What stands out on this target is an arginine midway along its first helix. It sits among other arginines, and a greasy stretch begins just beyond it. A binder here has to satisfy positive charge at one end and bury oily side chains at the other. The target is a phosphate ABC transporter substrate-binding protein from Gammaproteobacteria, possibly a single domain of it. All the structures and outcomes below came out of a structure prediction model; none was measured in a laboratory.

Target sequence: MFKGLSDHIVWRISRRLFILLMLLYISPSATAIEANSNDGEDVEFAIFSLNDDLPALSKSKARMLYRGKSKKMSGSLKIVLVDLPEASIHREDFYKMLLGKSVSQMNGYWAGLAFSGKGQPPEELDSDDIKQILKWLNENPNGIAYAPIEAVPEEVNILITVPQGE

Starting binder, 79 residues: NEDEVTEEEVKLLLRNSERIAKAPNNPAPELSERFFEETKEFYEDYKENGKKDPELMKKKFKDLLIKGRLLPYVIRDAQ

The predicted pose of the binder on its target:
């Protein structure tokens, strides 16, 4: 199995490729990725973890976490967030419902925090497939993720639903 | 080791950050210039301290790359 050694090579190649691709942002012919927001039926999301010790979230606390205003649950319990990919419609819908902001608005918000040293955005997954989300949560014991409720297995610790249903 | 920041990567980032900052009609010139200056400062730090604390260099470079990933969205949004 070649994964152990090639993971370092793939990561280094991906980093170099990203740096090279920054030049495309200067080109006037850069292809814009169209955000397809017209299918935004009110999908309900779960914010969830595989860690049963994490307490339920209020909407106010969830908003603070996803704005980078807090990195802790109750007490000293430090948590880690993850985002779906930039192109994911679920990410767009999630931030619209939780924070009232588009992904583009969130990127502008995060740029302000990052350049002032006041915060950084969550890590992005490569895919919004539930198997990839669960894999990341297994690797991050205090991790918190989001997904449409219908995609989430029954065994997870749902911390809050968005929008809150009755 | 293989995960260490290389001078080639830093020089490439520095060159590209300069090209972005000097691009004509850049709608976010202040943030682009700040990113270029931070990349220059990192490169000077890397040349002086890169072998002494490679884990710190990796952390600082990761933080710099996060800003680099966010800068294009600010440029697009300012249009």
């Amino acid at each position: 199995m070649f994964k152990g050694l090639s993971d370092h090579i793939v990561w280094r190649i991906s980093r170099r490729l990203f740096i090279l691709l920054m030049l495309l942002y200067i080109s006037p012919s850069a292809t814009a990725i169209e955000a397809n927001s017209n299918d935004g039926e009110d999908v309900e999301f779960a914010i969830f973890s595989l860690n049963d010790d994490l307490p339920a979230l209020s909407k106010s606390k969830a908003r603070m976490l996803y704005r980078g205003k807090s990195k802790k649950m109750s007490g000293s319990l430090k948590i880690v967030l993850v985002d779906l990919p930039e192109a994911s419609i679920h990410r767009e819908d999630f931030y619209k419902m939780l924070l009232g902001k588009s992904v583009s608005q969130m990127n502008g918000y995060w740029a302000g925090l990052a350049f002032s040293g006041k915060g950084q955005p969550p890590e992005e997954l490569d895919s919004d497939d539930i198997k990839q989300i669960l894999k990341w949560l297994n690797e991050n014991p205090n991790g918190i993720a989001y997904a449409p409720i219908e995609a989430v297995p029954e065994e997870v610790n749902i911390l809050i639903t968005v929008p809150q249903g009755e | 080791n293989e995960d260490e920041v290389t001078e080639e990567e830093v020089k490439l980032l520095l060159r590209n950050s300069e090209r972005i900052a000097k691009a004509p009609n850049n709608p976010a010139p202040e943030l682009s210039e700040r990113f270029f200056e931070e990349t220059k400062e990192f490169y000077e730090d890397y040349k002086e301290n890169g072998k002494k604390d490679p884990e710190l260099m990796k952390k600082k470079f990761k933080d710099l790359l996060i800003k680099g990933r966010l800068l294009p969205y600010v440029i697009r949004d300012a249009q």

That arginine is the target's R15, with R12 and R16 beside it. The greasy stretch holds F18, I19, M22 and Y25, while W110, A111, A114 and F115 form a second oily surface. Two acids, E86 and E124, lie near the far end. In the starting model, the binder's first few residues and E9 met the arginines, its first helix (L12, L13, I20) ran along the greasy stretch, and its third helix (L65 to Y73) reached both oily surfaces and E86.

The first variant carried one change, I20M, in the binder's first helix, where I20 lay against the target's M22 and I26. The predicted effect was neutral, and the current lead stayed as it was. M20 touched the same two residues, probably because one oily side chain of moderate size replaced another.

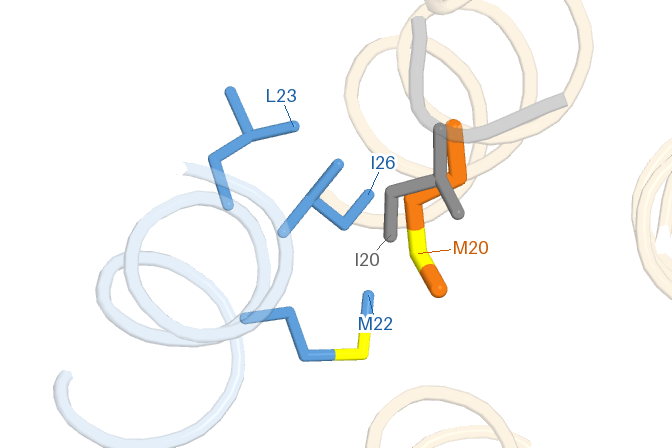
Close-up of I20M, with the old side chain in gray, the new one in orange and the target's M22, L23 and I26 in blue. Dashes in these pictures mark polar contacts in a single prediction; the text counts only contacts that most of the models share.

The next variant joined F35V, in helix 2, to R69V, in helix 3. F35 had been pressed against the target's M22 and F115, and R69 against F18. The predicted effect was strongly negative, so neither change was kept. The model could not place this binder reliably, which leaves no new contacts to read. Valine is much smaller than phenylalanine, so lost contact area at position 35 may have contributed, but the pair was never separated.

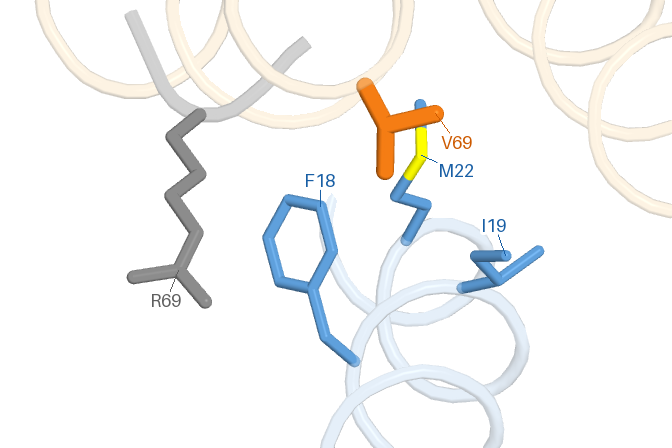
Close-up of R69V, the variant laid onto the earlier design's pose, with the target's F18, I19 and M22.

V5T and K67F came together. V5, in the binder's opening loop, only grazed the target's R15, while K67, in helix 3, rested on A114 and F115. This variant had a negative predicted effect and was set aside. Its position was too uncertain to show what T5 or F67 touched. Phenylalanine might have been expected to suit an oily surface, so the contacts do not explain the loss.

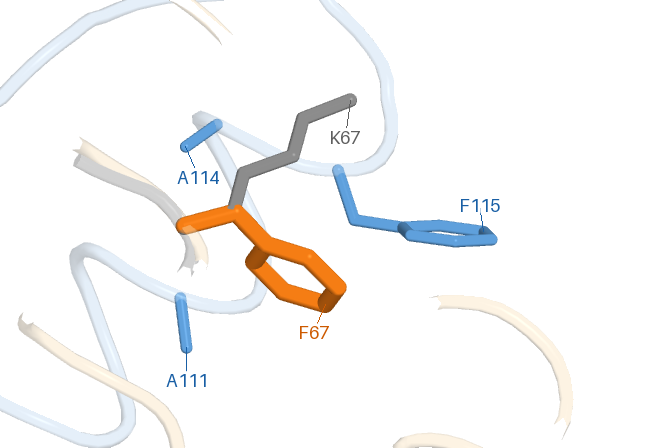
Close-up of K67F, with the target's A111, A114 and F115.

The following variant changed helix 3 twice, with L70N and R76Y. L70 was buried among the target's N107, W110, A111 and P121; R76 had no steady partner on the target. The predicted effect was negative, and by a large margin, so the lead was unchanged. Again no dependable placement emerged. A polar asparagine probably suits that oily pocket poorly, though R76Y may share the blame.

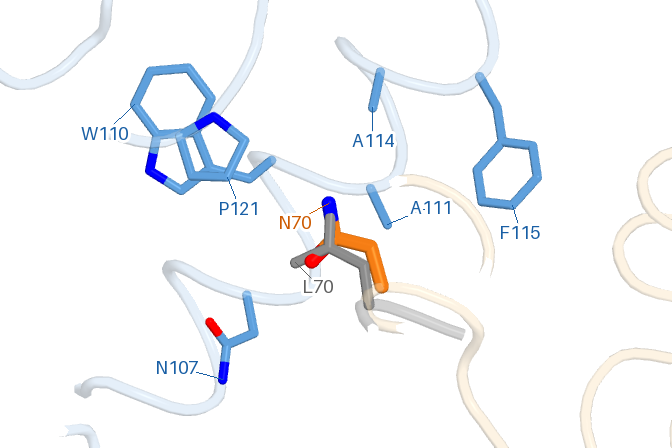
Close-up of L70N, the variant laid onto the earlier design's pose, with the target's N107, W110, A111, A114, F115 and P121.

V10I was tried alone. V10 sits in the binder's first helix and had no steady contact with the target. The predicted effect was strongly positive, and this variant became the current lead. I10 still touched nothing on the target. Elsewhere, the binder's Y73 gained contact with Y25 but lost its hydrogen bond to E86, and R76 formed a salt bridge with E86. The extra bulk of isoleucine may have improved packing inside the binder, but the contacts cannot confirm that.

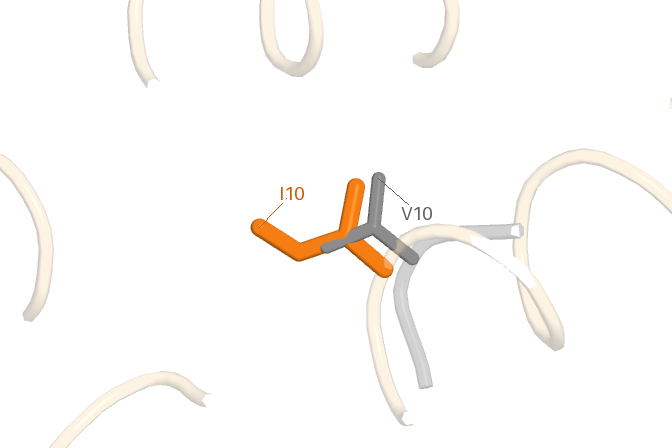
Close-up of V10I, where no target residue is close enough to be drawn.

R34Q, also a single change, fell in helix 2, where R34 lay against the target's F115. Its predicted effect was negative, and R34 was retained. The side chain of Q34 made a hydrogen bond to the backbone of F115, and E2, G68 and Y73 gained hydrogen bonds too. Against that, I66 lost contact with Q120, R69 with E124, and Y73 with Y25. Glutamine is shorter than arginine and probably covered F115 less well.

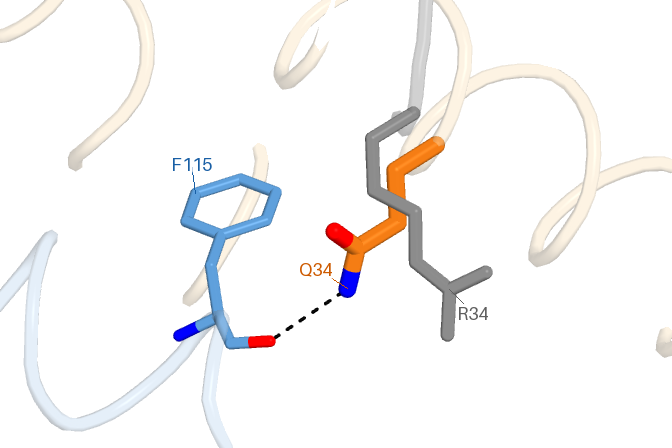
Close-up of R34Q, with the target's F115.

Then came R69W with Y73N, both in helix 3. In the current lead, R69 touched F18 and formed a salt bridge with E124, while Y73 lay against Y25, E86 and N107. The predicted effect proved strongly negative, and the lead carried on without these changes. With no trustworthy placement, new contacts cannot be listed. One likely factor is that tryptophan has no charge to offer E124, but the loss of the tyrosine ring could matter as much.

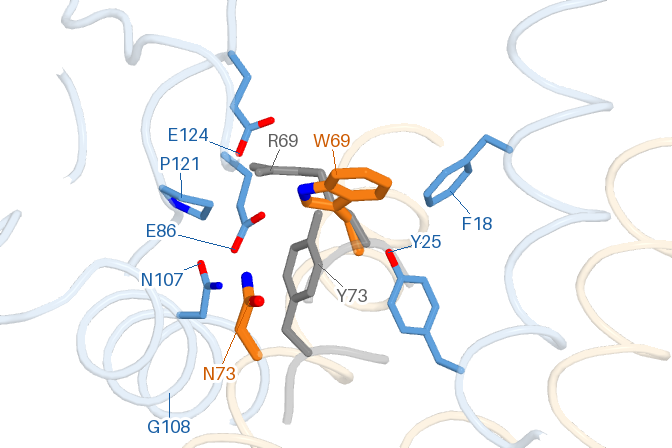
Close-up of R69W and Y73N, the variant laid onto the earlier design's pose, with the target's F18, Y25, E86, N107, G108, P121 and E124.

Another pair placed G68F beside R69V. G68 came only lightly near the target's F18 and M22; R69 still held F18 and E124. A large negative effect was predicted, and the pair was dropped. The model gave no settled arrangement for either new side chain. Phenylalanine is far bulkier than glycine and may not have fitted, although R69V was changed at the same time.

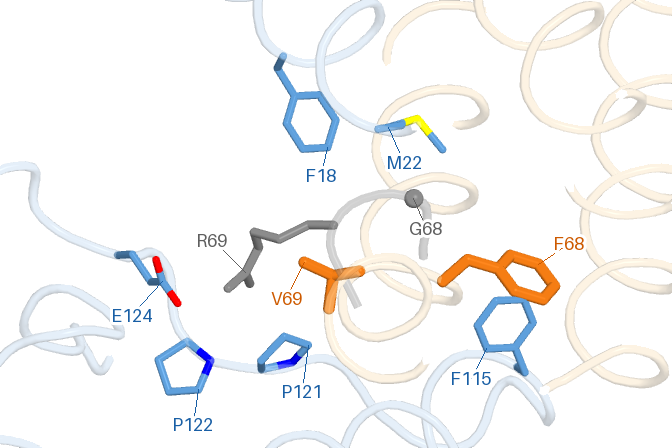
Close-up of R69V and G68F, the variant laid onto the earlier design's pose, with the target's F18, M22, F115, P121, P122 and E124.

V5I and L12I followed. V5 still only brushed R15, while L12, in helix 1, was packed against I19 and L20. The predicted effect was strongly negative, leaving the lead in place. This time the binder was placed, but in a shifted position where neither I5 nor I12 held a steady contact. L13 lost M22, N16 lost its hydrogen bond to the backbone of I19, and R69 ended up near R91, a like charge. Isoleucine is as oily as leucine but differently shaped, which may have upset the fit at position 12; V5I cannot be ruled out as the cause.

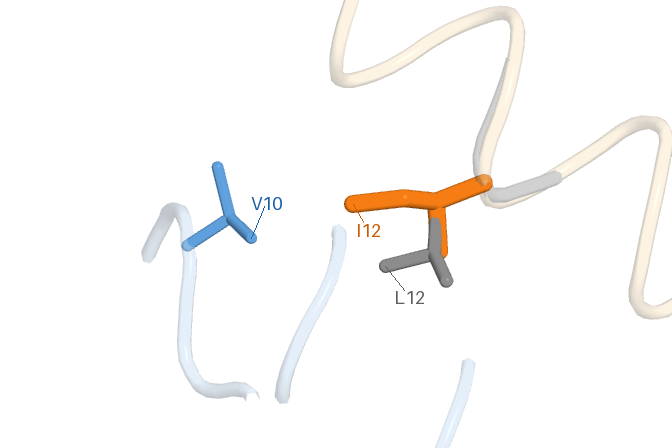
Close-up of L12I, the old binder laid onto the new pose, with the target's own V10.

E8R was paired with R69A. E8, in the binder's first helix, formed a salt bridge with the target's R16, and R69 met F18 and E124 as before. Strongly negative was the predicted effect, and both original residues stayed. No reliable contacts could be read. E8R puts a positive charge where a negative one had faced an arginine, so repulsion is a reasonable suspect, with R69A a possible second cause.

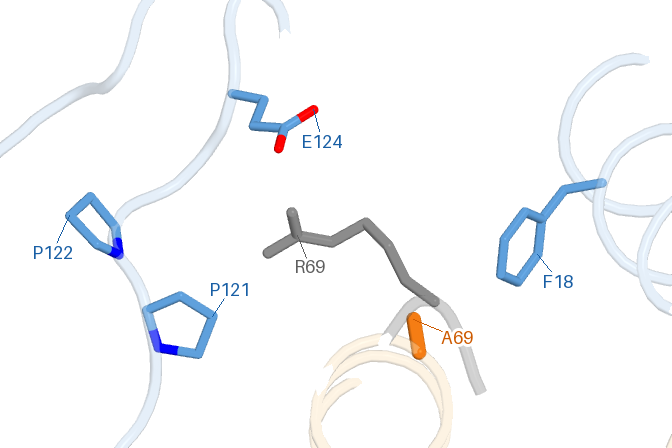
Close-up of R69A, the variant laid onto the earlier design's pose, with the target's F18, P121, P122 and E124.

D63Q and K67R were both helix 3 changes. D63 hydrogen-bonded to the target's Q120, and K67 rested on A114 and F115. The prediction came back strongly negative, so the current lead kept D63 and K67. The binder's placement was unresolved. Glutamine can also form hydrogen bonds, and arginine keeps lysine's charge, so the earlier contacts give no clear reason for so large a drop.

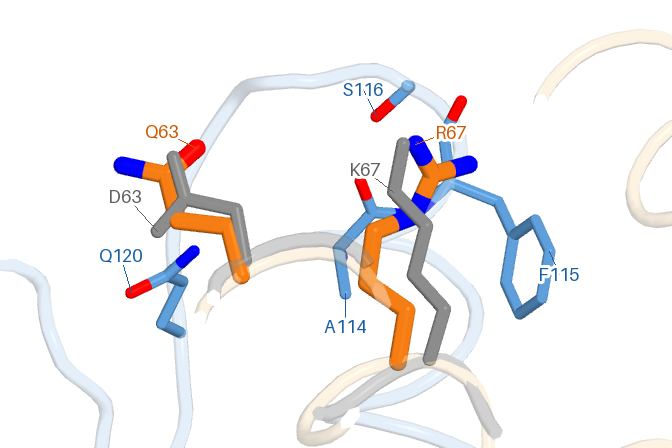
Close-up of K67R and D63Q, the variant laid onto the earlier design's pose, with the target's A114, F115, S116 and Q120.

E8L was combined with I66L. E8 was still bridged to R16, and I66, in helix 3, touched Q120 and P121. For this variant the predicted effect was again strongly negative, and it was not carried forward. Nothing firm can be said about where L8 or L66 went. E8L removes a charge that had paired with R16, a plausible cost, but the effect of I66L was not isolated.

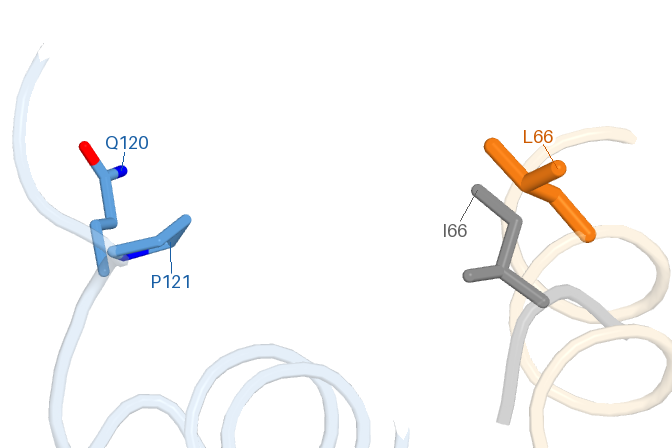
Close-up of I66L, with the target's Q120 and P121.

E38S stood alone in helix 2, at a residue with no steady contact with the target. The predicted effect was strongly negative, and E38 remained. The model could no longer place the binder with any assurance. Since E38 had not been holding the target, the contacts do not explain the result.

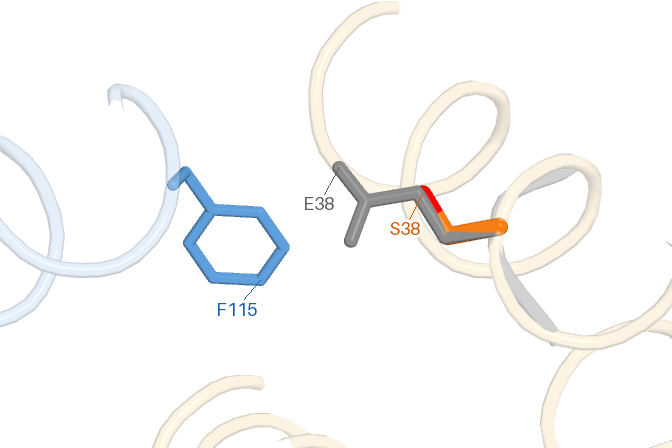
Close-up of E38S, the variant laid onto the earlier design's pose, with the target's F115.

Next were E4D and P72L. E4, in the opening loop, made a hydrogen bond to R15 through its backbone; P72, in helix 3, touched Y25. The predicted effect was strongly positive, and both changes entered the current lead. D4 kept the backbone hydrogen bond, while L72 reached F18 and M22 as well as Y25. E9 gained a salt bridge with R16 as E8 lost its own, and the side chain of Q79 made a hydrogen bond to the backbone of Y25. The wider oily contact of L72 is the likelier source of the gain, though E4D was not tested apart.

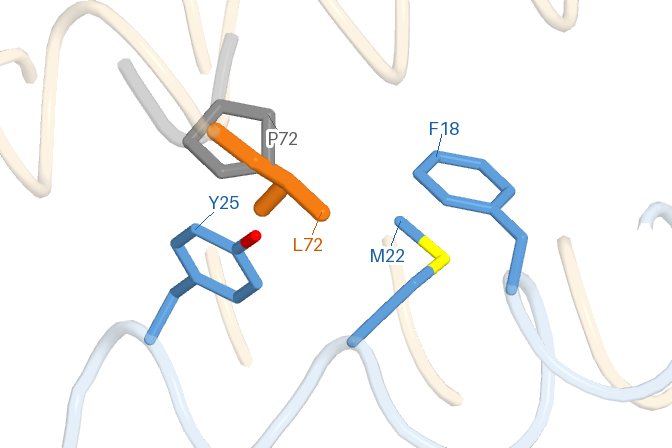
Close-up of P72L, with the target's F18, M22 and Y25.

R69L and Y73R came as a pair in helix 3. In this lead, R69 touched only F18, and Y73 lay against E86 and N107. The predicted effect was positive, a plain gain rather than a large one, and the pair was carried forward. L69 stayed on F18. R73 kept E86 and N107 and formed salt bridges with both E86 and E124, despite sitting near the like-charged R91. Placing a positive charge between two acids probably helped, but L69 may also have contributed.

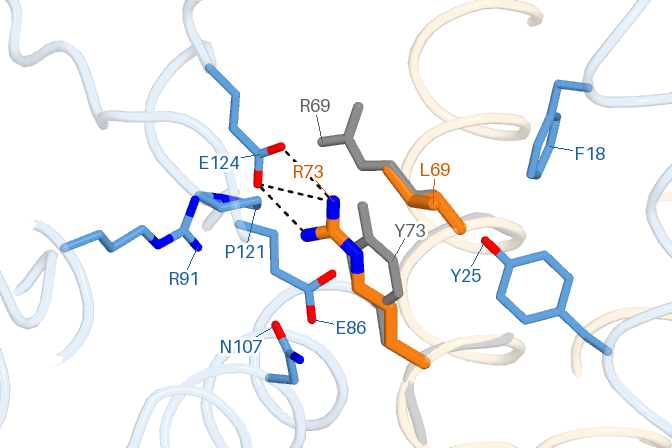
Close-up of Y73R and R69L, with the target's F18, Y25, E86, R91, N107, P121 and E124.

The same two positions changed again in L69W with R73H. L69 was on F18, and R73 held its two salt bridges. The predicted effect was negative, so L69 and R73 stayed. W69 still touched F18, while H73 kept N107 and a hydrogen bond to E86 but lost the link to E124. Histidine is shorter and usually only weakly charged, which may account for some of the loss; the part played by tryptophan is unknown.

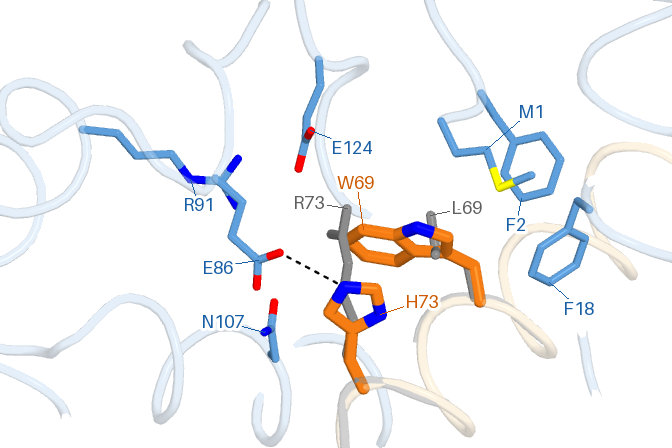
Close-up of R73H and L69W, with the target's M1, F2, F18, E86, R91, N107 and E124.

E9Q and Q79M were made together. E9, in the first helix, formed a salt bridge with R15 and touched R16; Q79, at the tail, hydrogen-bonded to the backbone of Y25. Little change was predicted overall, and the current lead was not replaced. Neither Q9 nor M79 held a steady contact, and the backbone hydrogen bonds from E2, D3 and D4 to the arginines disappeared. Those losses would suggest a worse result, so the contacts do not explain the neutral one.

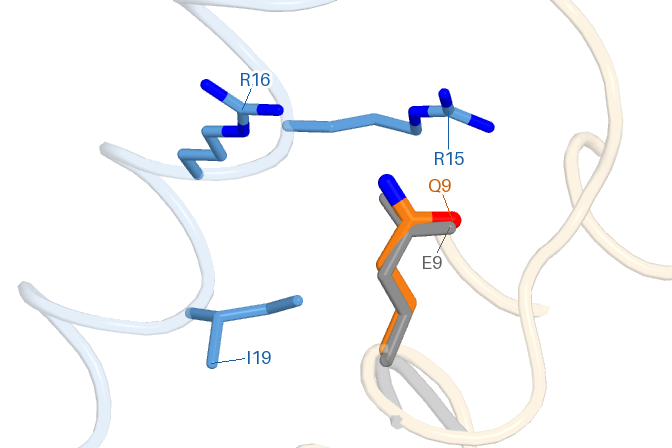
Close-up of E9Q, with the target's R15, R16 and I19.

The best design overall was therefore the lead that came out of R69L and Y73R. It carries V10I, E4D, P72L, R69L and Y73R, and its predicted improvement over the starting binder is large.

Final binder: NEDDVTEEEIKLLLRNSERIAKAPNNPAPELSERFFEETKEFYEDYKENGKKDPELMKKKFKDLLIKGLLLLRVIRDAQ

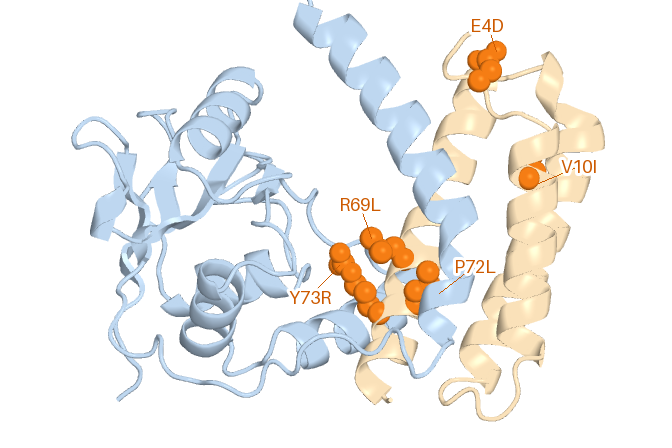
The whole final complex, with the target in pale blue, the binder in pale orange and the side chains that differ from the start as orange spheres.

What does this target want from a binder? Around R12, R15 and R16, the predictions favor an acidic opening segment whose backbone can hydrogen-bond to the arginines, with acids at positions 8 and 9 of the first helix. Both replacements of E8 fell sharply, though each had a partner. The case for E9 is weaker, since E9Q with Q79M changed little.

Along F18, I19, M22 and Y25, the predictions favor oily side chains. Position 20 accepted isoleucine or methionine, and leucine at 72 arrived with a large gain. Leucine is also the safer choice at 12 and 70, where the alternatives failed in company. At 69, leucine came with a gain, while valine, alanine and tryptophan appeared only in variants that lost ground, always beside another change.

Near F115, R34 is worth keeping, because its replacement by glutamine was tested alone. F35, D63 and K67 are best left in place too, with less certainty. Between E86 and E124, a long, positively charged side chain at 73 looks best; asparagine and histidine there both accompanied losses.

The changes to avoid are a positive charge facing the arginines, a polar side chain in the pocket around W110 and A111, and bulk at G68, the last two judged only from paired changes. Residues that never touch the target also deserve care: V10I and E38S, each tested alone, moved the prediction a long way in opposite directions.